Designing a minibinder against a bacterial DUF6036 domain-containing protein

Target, the DUF6036 domain-containing protein: MVYTSFMTFLEKVCEVLNKSRVRYVLVGGYAVALHGAIRGTLDIDIALRWTKHDLVKAEEALQKIGLVSRLPVTALDVFEYRDEYIQNRNLVAWNFYNPADSSELLDVIINFDAKGKRADYKQLSTLSVPVLNIRDLIDMKKASGRPQDLEDIKALEKLK

Starting binder: PPLSKAERERRKAVAKARKKWSKLLAQAKAAFKEGERTGDYKLAKRKIRKNFKKMGGYYDTIMQ

All structures and changes in binding described here are computational predictions, and none has been confirmed by measurement.

1. The first mutant is A28W, at an alanine in the binder's first helix that only grazes target Y81. Predicted affinity falls far below that of the starting sequence, which remains the working design. The mutant cannot be placed reliably on the target, so there are no new contacts to interpret. A likely explanation is that an indole ring needs much more room than this position offers.

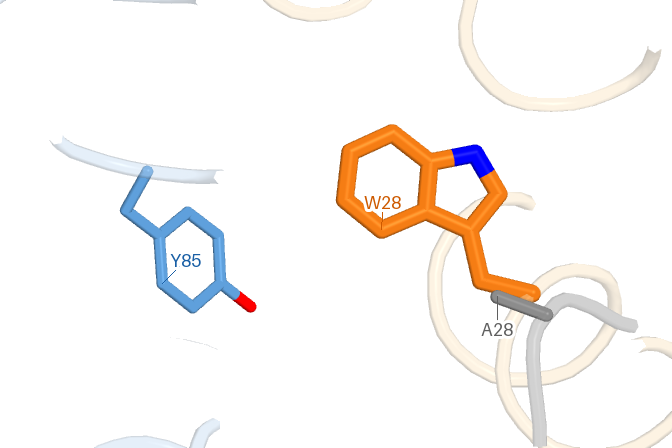
A28W is shown near target Y85, with the old side chain in gray, the new one in orange and the target residue in blue. Throughout, dashed lines are the polar contacts of just the one model drawn; the text goes by what most predictions agree on, which may be fewer bonds.

2. A28L puts leucine in place of the same alanine beside target Y81. Taken alone, this substitution is expected to make binding far weaker, and it is dropped. Again no dependable bound structure emerges, which suggests that even a medium-sized side chain crowds this spot in the starting design.

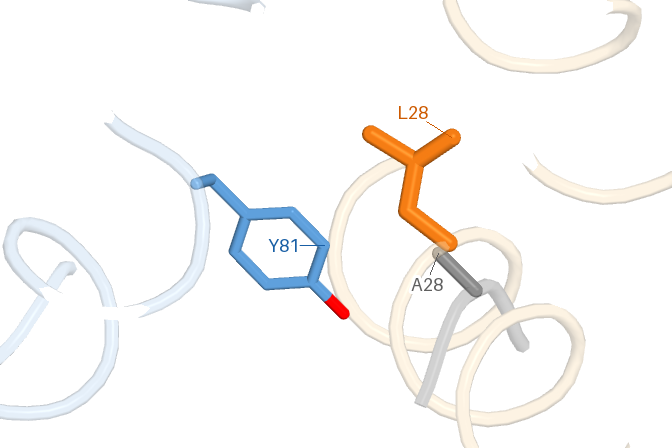
A28L is shown with target Y81.

3. K29N/Y59A changes both binder helices. K29, in the first, forms a salt bridge with target D77 and rests against Y81, while Y59, in the second, lies against target L71, R89 and L91. The mutant is predicted to bind more strongly and becomes the working design. N29 loses the salt bridge but contacts target Y81 and hydrogen bonds to it through both side chain and backbone. A59 hardly reaches target L71 and L91. Elsewhere in the binder, the A28 backbone gains a hydrogen bond to target Y81, F32 meets target E80, and W21 trades target Y85 for L91. Removing the bulky tyrosine may let the helices settle more comfortably, although this mutant cannot separate the two substitutions.

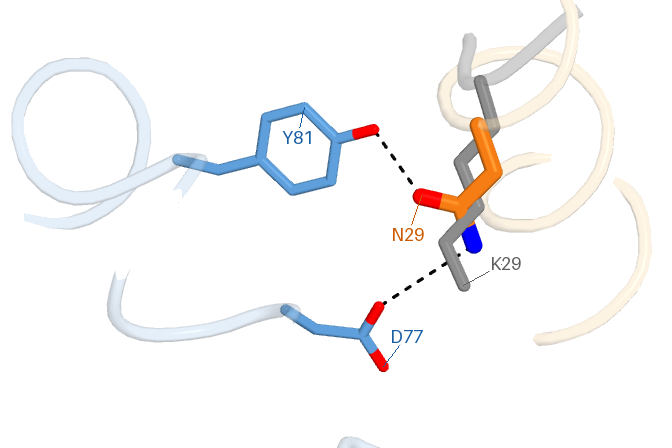
K29N is shown with target D77 and Y81.

4. M63Q replaces a methionine near the end of the second helix that touches target R70, L71 and N95. Computed affinity decreases relative to the working design, so M63 stays. Glutamine still reaches target R70 and L71 and adds a hydrogen bond to the backbone of N90, but it loses N95. The new bond probably does not repay the cost of taking a polar amide out of water.

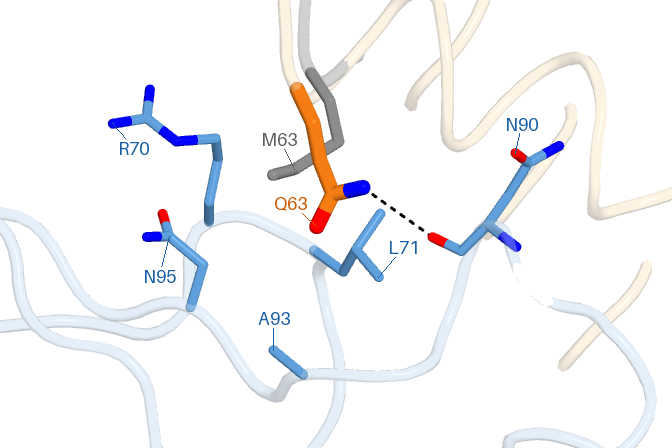
M63Q is shown with target R70, L71, N90, A93 and N95.

5. W21Y/A59L alters binder W21, a first-helix residue covering target L71, P72, V73 and L91, along with A59, which skims target L71 and L91. The pair is expected to bind far less tightly and is not kept. With no trustworthy placement of the binder, contacts cannot explain the loss. Leucine may crowd position 59, or the tyrosine hydroxyl may sit poorly on a nonpolar patch.

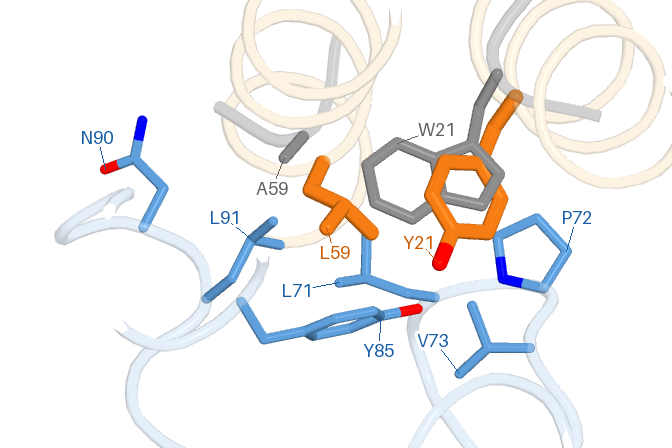
W21Y/A59L is laid onto the working design's pose, with target L71, P72, V73, Y85, N90 and L91.

6. F32K/G56A replaces F32, which leans on target E80 from the first helix, and G56 in the second, whose backbone currently hydrogen bonds to target N90. The prediction is stronger binding, and both substitutions join the working design. K32 stays against target E80 and adds a salt bridge, while A56 contacts target R89. Binder W21 returns from target L91 to Y85, binder R49 gains a hydrogen bond to target Q87, and binder D60 loses one to target N90. Lysine is a natural partner for glutamate, and alanine generally supports a helix better than glycine, so either could contribute.

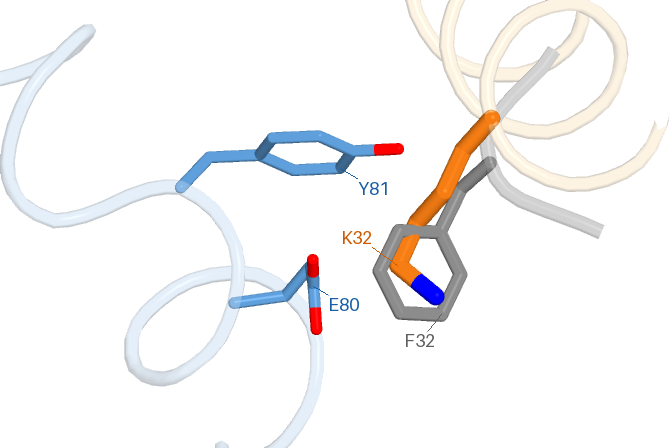
F32K is shown with target E80 and Y81.

7. A28L/F52W enlarges A28, whose backbone bonds to target Y81, and F52, a second-helix residue nestled against target Y81, E84 and Y85. Modelled affinity decreases, leaving the working design unchanged. L28 preserves the backbone bond, and W52 keeps the old partners while adding target N88 and a hydrogen bond to the E84 backbone. Binder N29 gains a hydrogen bond to target D77 but loses its packing against Y81. The extra bulk may displace neighbors, a reminder that added contacts need not mean a better fit.

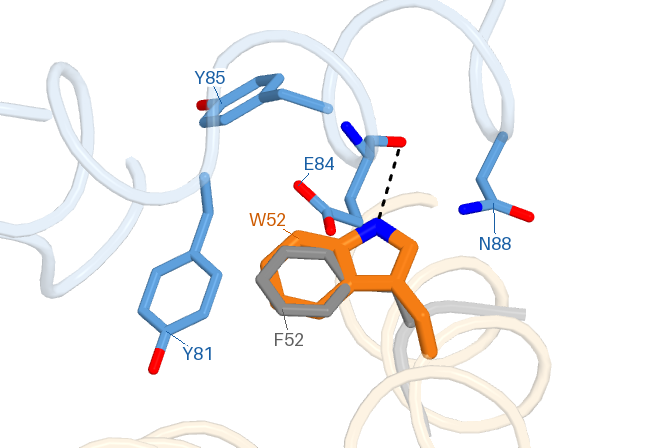
F52W is shown with target Y81, E84, Y85 and N88.

8. K53R exchanges a second-helix lysine that only brushes target N88. Taken alone, it may well leave binding as tight as before, according to the prediction, and the working design keeps K53. Arginine makes the same marginal contact. Swapping one positive side chain for another probably matters little at the edge of the interface.

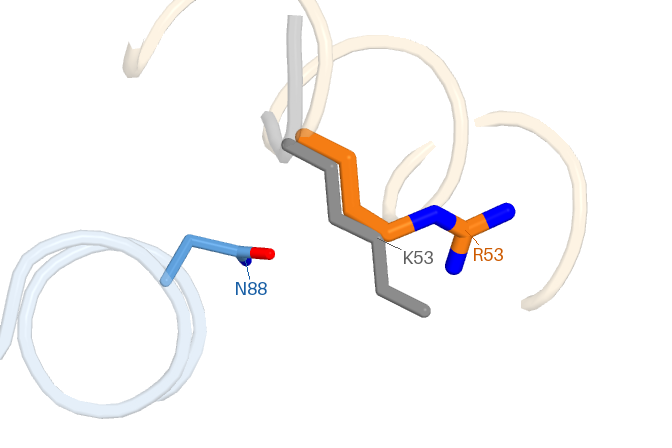
K53R is shown with target N88.

9. N29K/A56G restores two starting residues, removing N29, which touches and hydrogen bonds to target Y81, and A56, which contacts target R89. The mutant is predicted to bind about as strongly, so N29 and A56 stay. K29 recovers its salt bridge with target D77 and still touches Y81, while the G56 backbone bonds to target R89. This hints that Y59A and F32K account for much of the earlier gains, although the two reversions could also be cancelling each other.

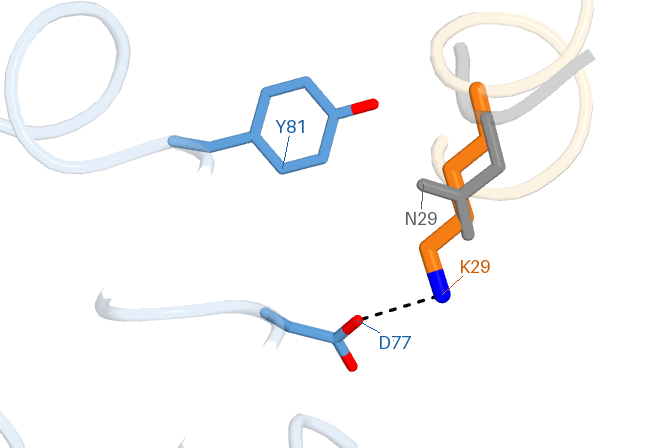
N29K is shown with target D77 and Y81.

10. I62W replaces an isoleucine late in the second helix that sits against target R70 and L71. Predicted affinity drops sharply, and I62 is retained. Tryptophan touches the same target residues. Elsewhere, the binder gains hydrogen bonds to target N90, while its W21 loses target Y85 and its R49 loses target Q87. These mixed changes do not explain so large a drop, though the rigid ring may be a poor shape for the site.

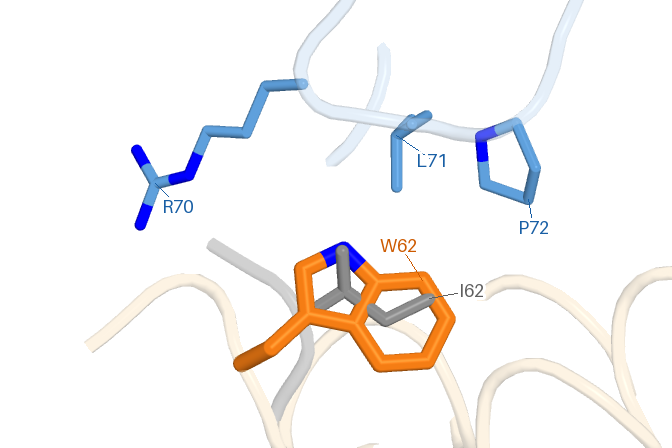
I62W is shown with target R70, L71 and P72.

11. W21F changes the first-helix tryptophan, now in contact with target L71, P72, V73 and Y85. Taken alone, this substitution is expected to tighten binding, and it enters the working design. F21 keeps target L71, P72 and V73 but gives up Y85. Binder A56 now meets target N88 and binder A59 meets target L71, while the bond from binder R49 to target Q87 disappears. The smaller, wholly nonpolar ring seems to cover the hydrophobic patch while letting the second helix settle closer.

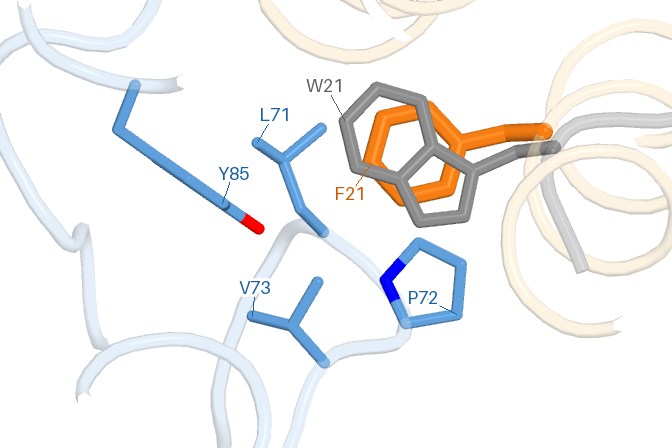
W21F is shown with target L71, P72, V73 and Y85.

12. I48N/M63F changes two second-helix residues: I48, against target Y81 and E84, and M63, against target R70, L71 and N95. The mutant is predicted to bind less strongly and is set aside. N48 almost loses touch with its partners, whereas F63 keeps those of methionine. Lost nonpolar packing at position 48 is a plausible cause, but the stiffer ring at 63 could also carry a cost.

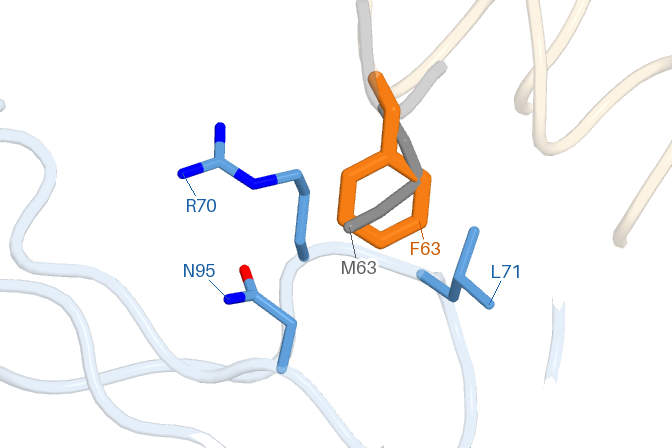
M63F is shown with target R70, L71 and N95.

13. I62W comes up again, now in the binder carrying F21, where isoleucine still contacts target R70 and L71. Computed affinity is far lower than for the working design, which stays as it is. This time W62 touches target L71 and P72 and leaves R70. Binder A59 loses target L71, and binder M63 loses target N95. A large penalty in both backgrounds suggests that tryptophan is too bulky here.

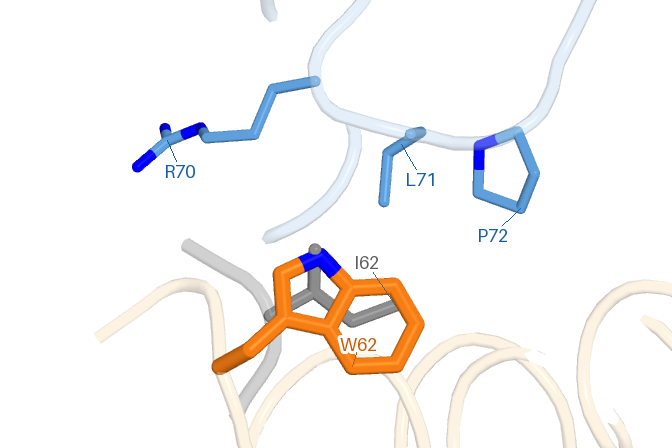
I62W is shown beside target R70, L71 and P72.

14. S22R/F52N replaces S22, a first-helix residue just within reach of target P72, and F52, whose ring lies against target Y81, E84 and Y85. Together they are expected to weaken binding greatly, and neither is kept. R22 makes fuller contact with target P72, but N52 abandons the ring's partners for target N88. Binder A56 also loses target N88, and binder I62 loses target R70. Removing the ring from the target's tyrosines is the likelier cause, though it is not tested alone.

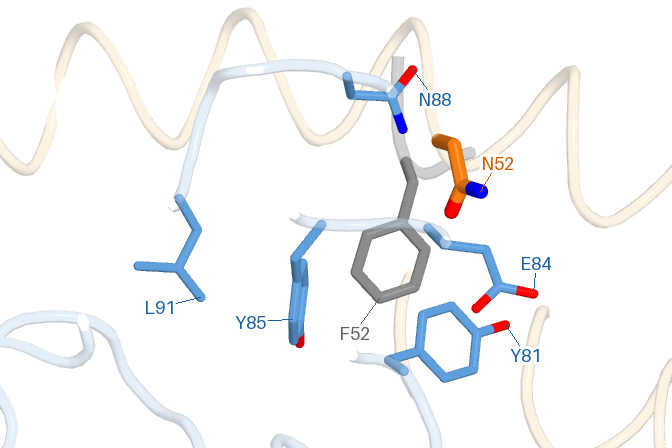
F52N is shown with target Y81, E84, Y85, N88 and L91.

15. A28I returns to the first-helix alanine whose backbone hydrogen bonds to target Y81. The prediction is weaker binding, so A28 stays. Isoleucine presses against target Y81, but the backbone bonds to that tyrosine from binder positions 28 and 29 both disappear. The branched side chain probably prevents a close approach, consistent with every other mutant that enlarges position 28.

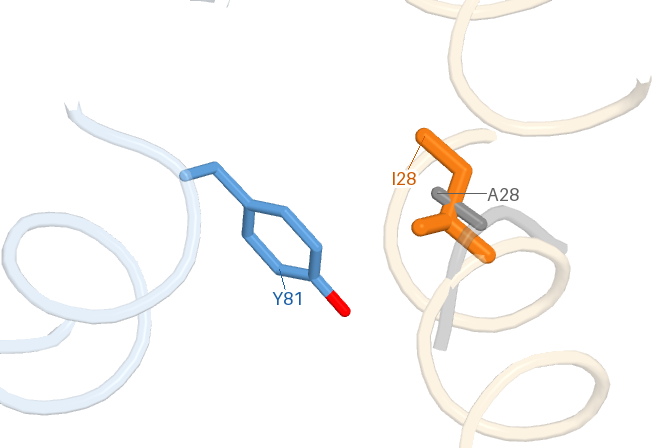
A28I is shown with target Y81.

16. F52N/A56Q replaces F52, against target Y81, E84 and Y85, and A56, one helical turn along, which touches target N88 and bonds through its backbone to N90. Predicted affinity decreases steeply, and the working design is kept. No reliable complex is obtained, so any explanation is tentative. Both mutants containing F52N fare very poorly, which points toward the lost ring, but glutamine could also crowd the target loop.

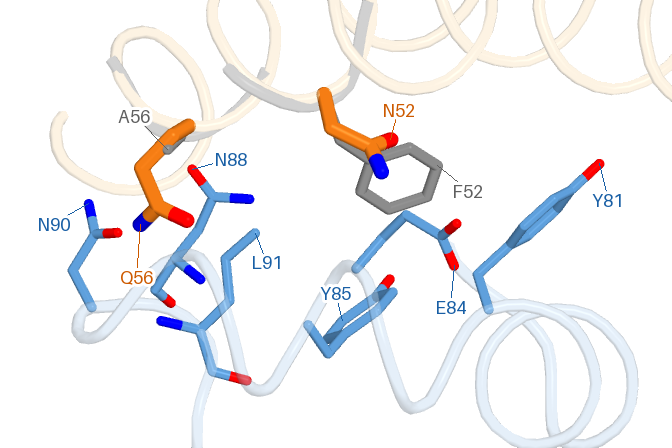
F52N/A56Q is laid onto the working design's pose, with target Y81, E84, Y85, N88, N90 and L91.

The best design overall carries W21F/K29N/F32K/G56A/Y59A. It is predicted to bind far better than the starting binder, and its interface is modelled with confidence.

Final binder: PPLSKAERERRKAVAKARKKFSKLLAQANAAKKEGERTGDYKLAKRKIRKNFKKMAGYADTIMQ

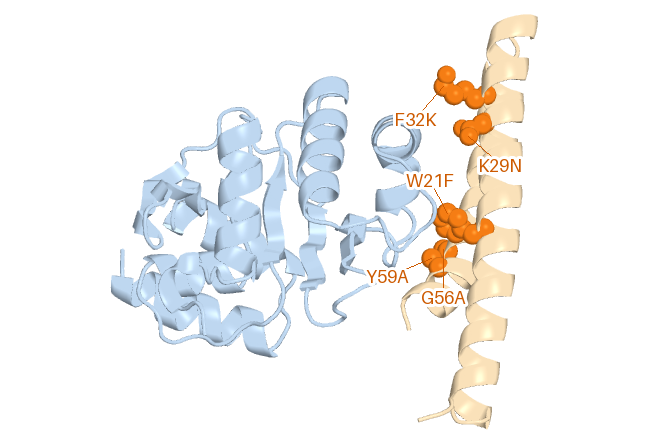
The whole final complex is shown with the target in pale blue, the binder in pale orange and the side chains that differ from the start as orange spheres.

Against this target, the predictions favor moderately sized nonpolar side chains on two neighboring surfaces. The target loop from R70 to V73 is covered by binder F21, I62 and M63, with binder R18 hydrogen bonding to its backbone. Phenylalanine is preferred to tryptophan at 21, isoleucine to tryptophan at 62, and methionine to glutamine at 63. The target helix around Y81 is met by binder L25, I48 and F52. Support for keeping I48 and F52 comes from paired substitutions, and R18 and L25 are never varied.

Around those residues, the predictions favor small side chains and well-placed polar groups. Binder position 28 is best left as alanine, with its backbone close to target Y81, and alanine also suits binder positions 56 and 59. Binder K32 complements target E80. There is some freedom elsewhere in the binder, since K29 with G56 does about as well as N29 with A56, and position 53 accepts lysine or arginine. The changes to avoid are added bulk at 28, tryptophan at 62 and glutamine at 63, and probably also asparagine in place of the nonpolar side chains at 48 and 52.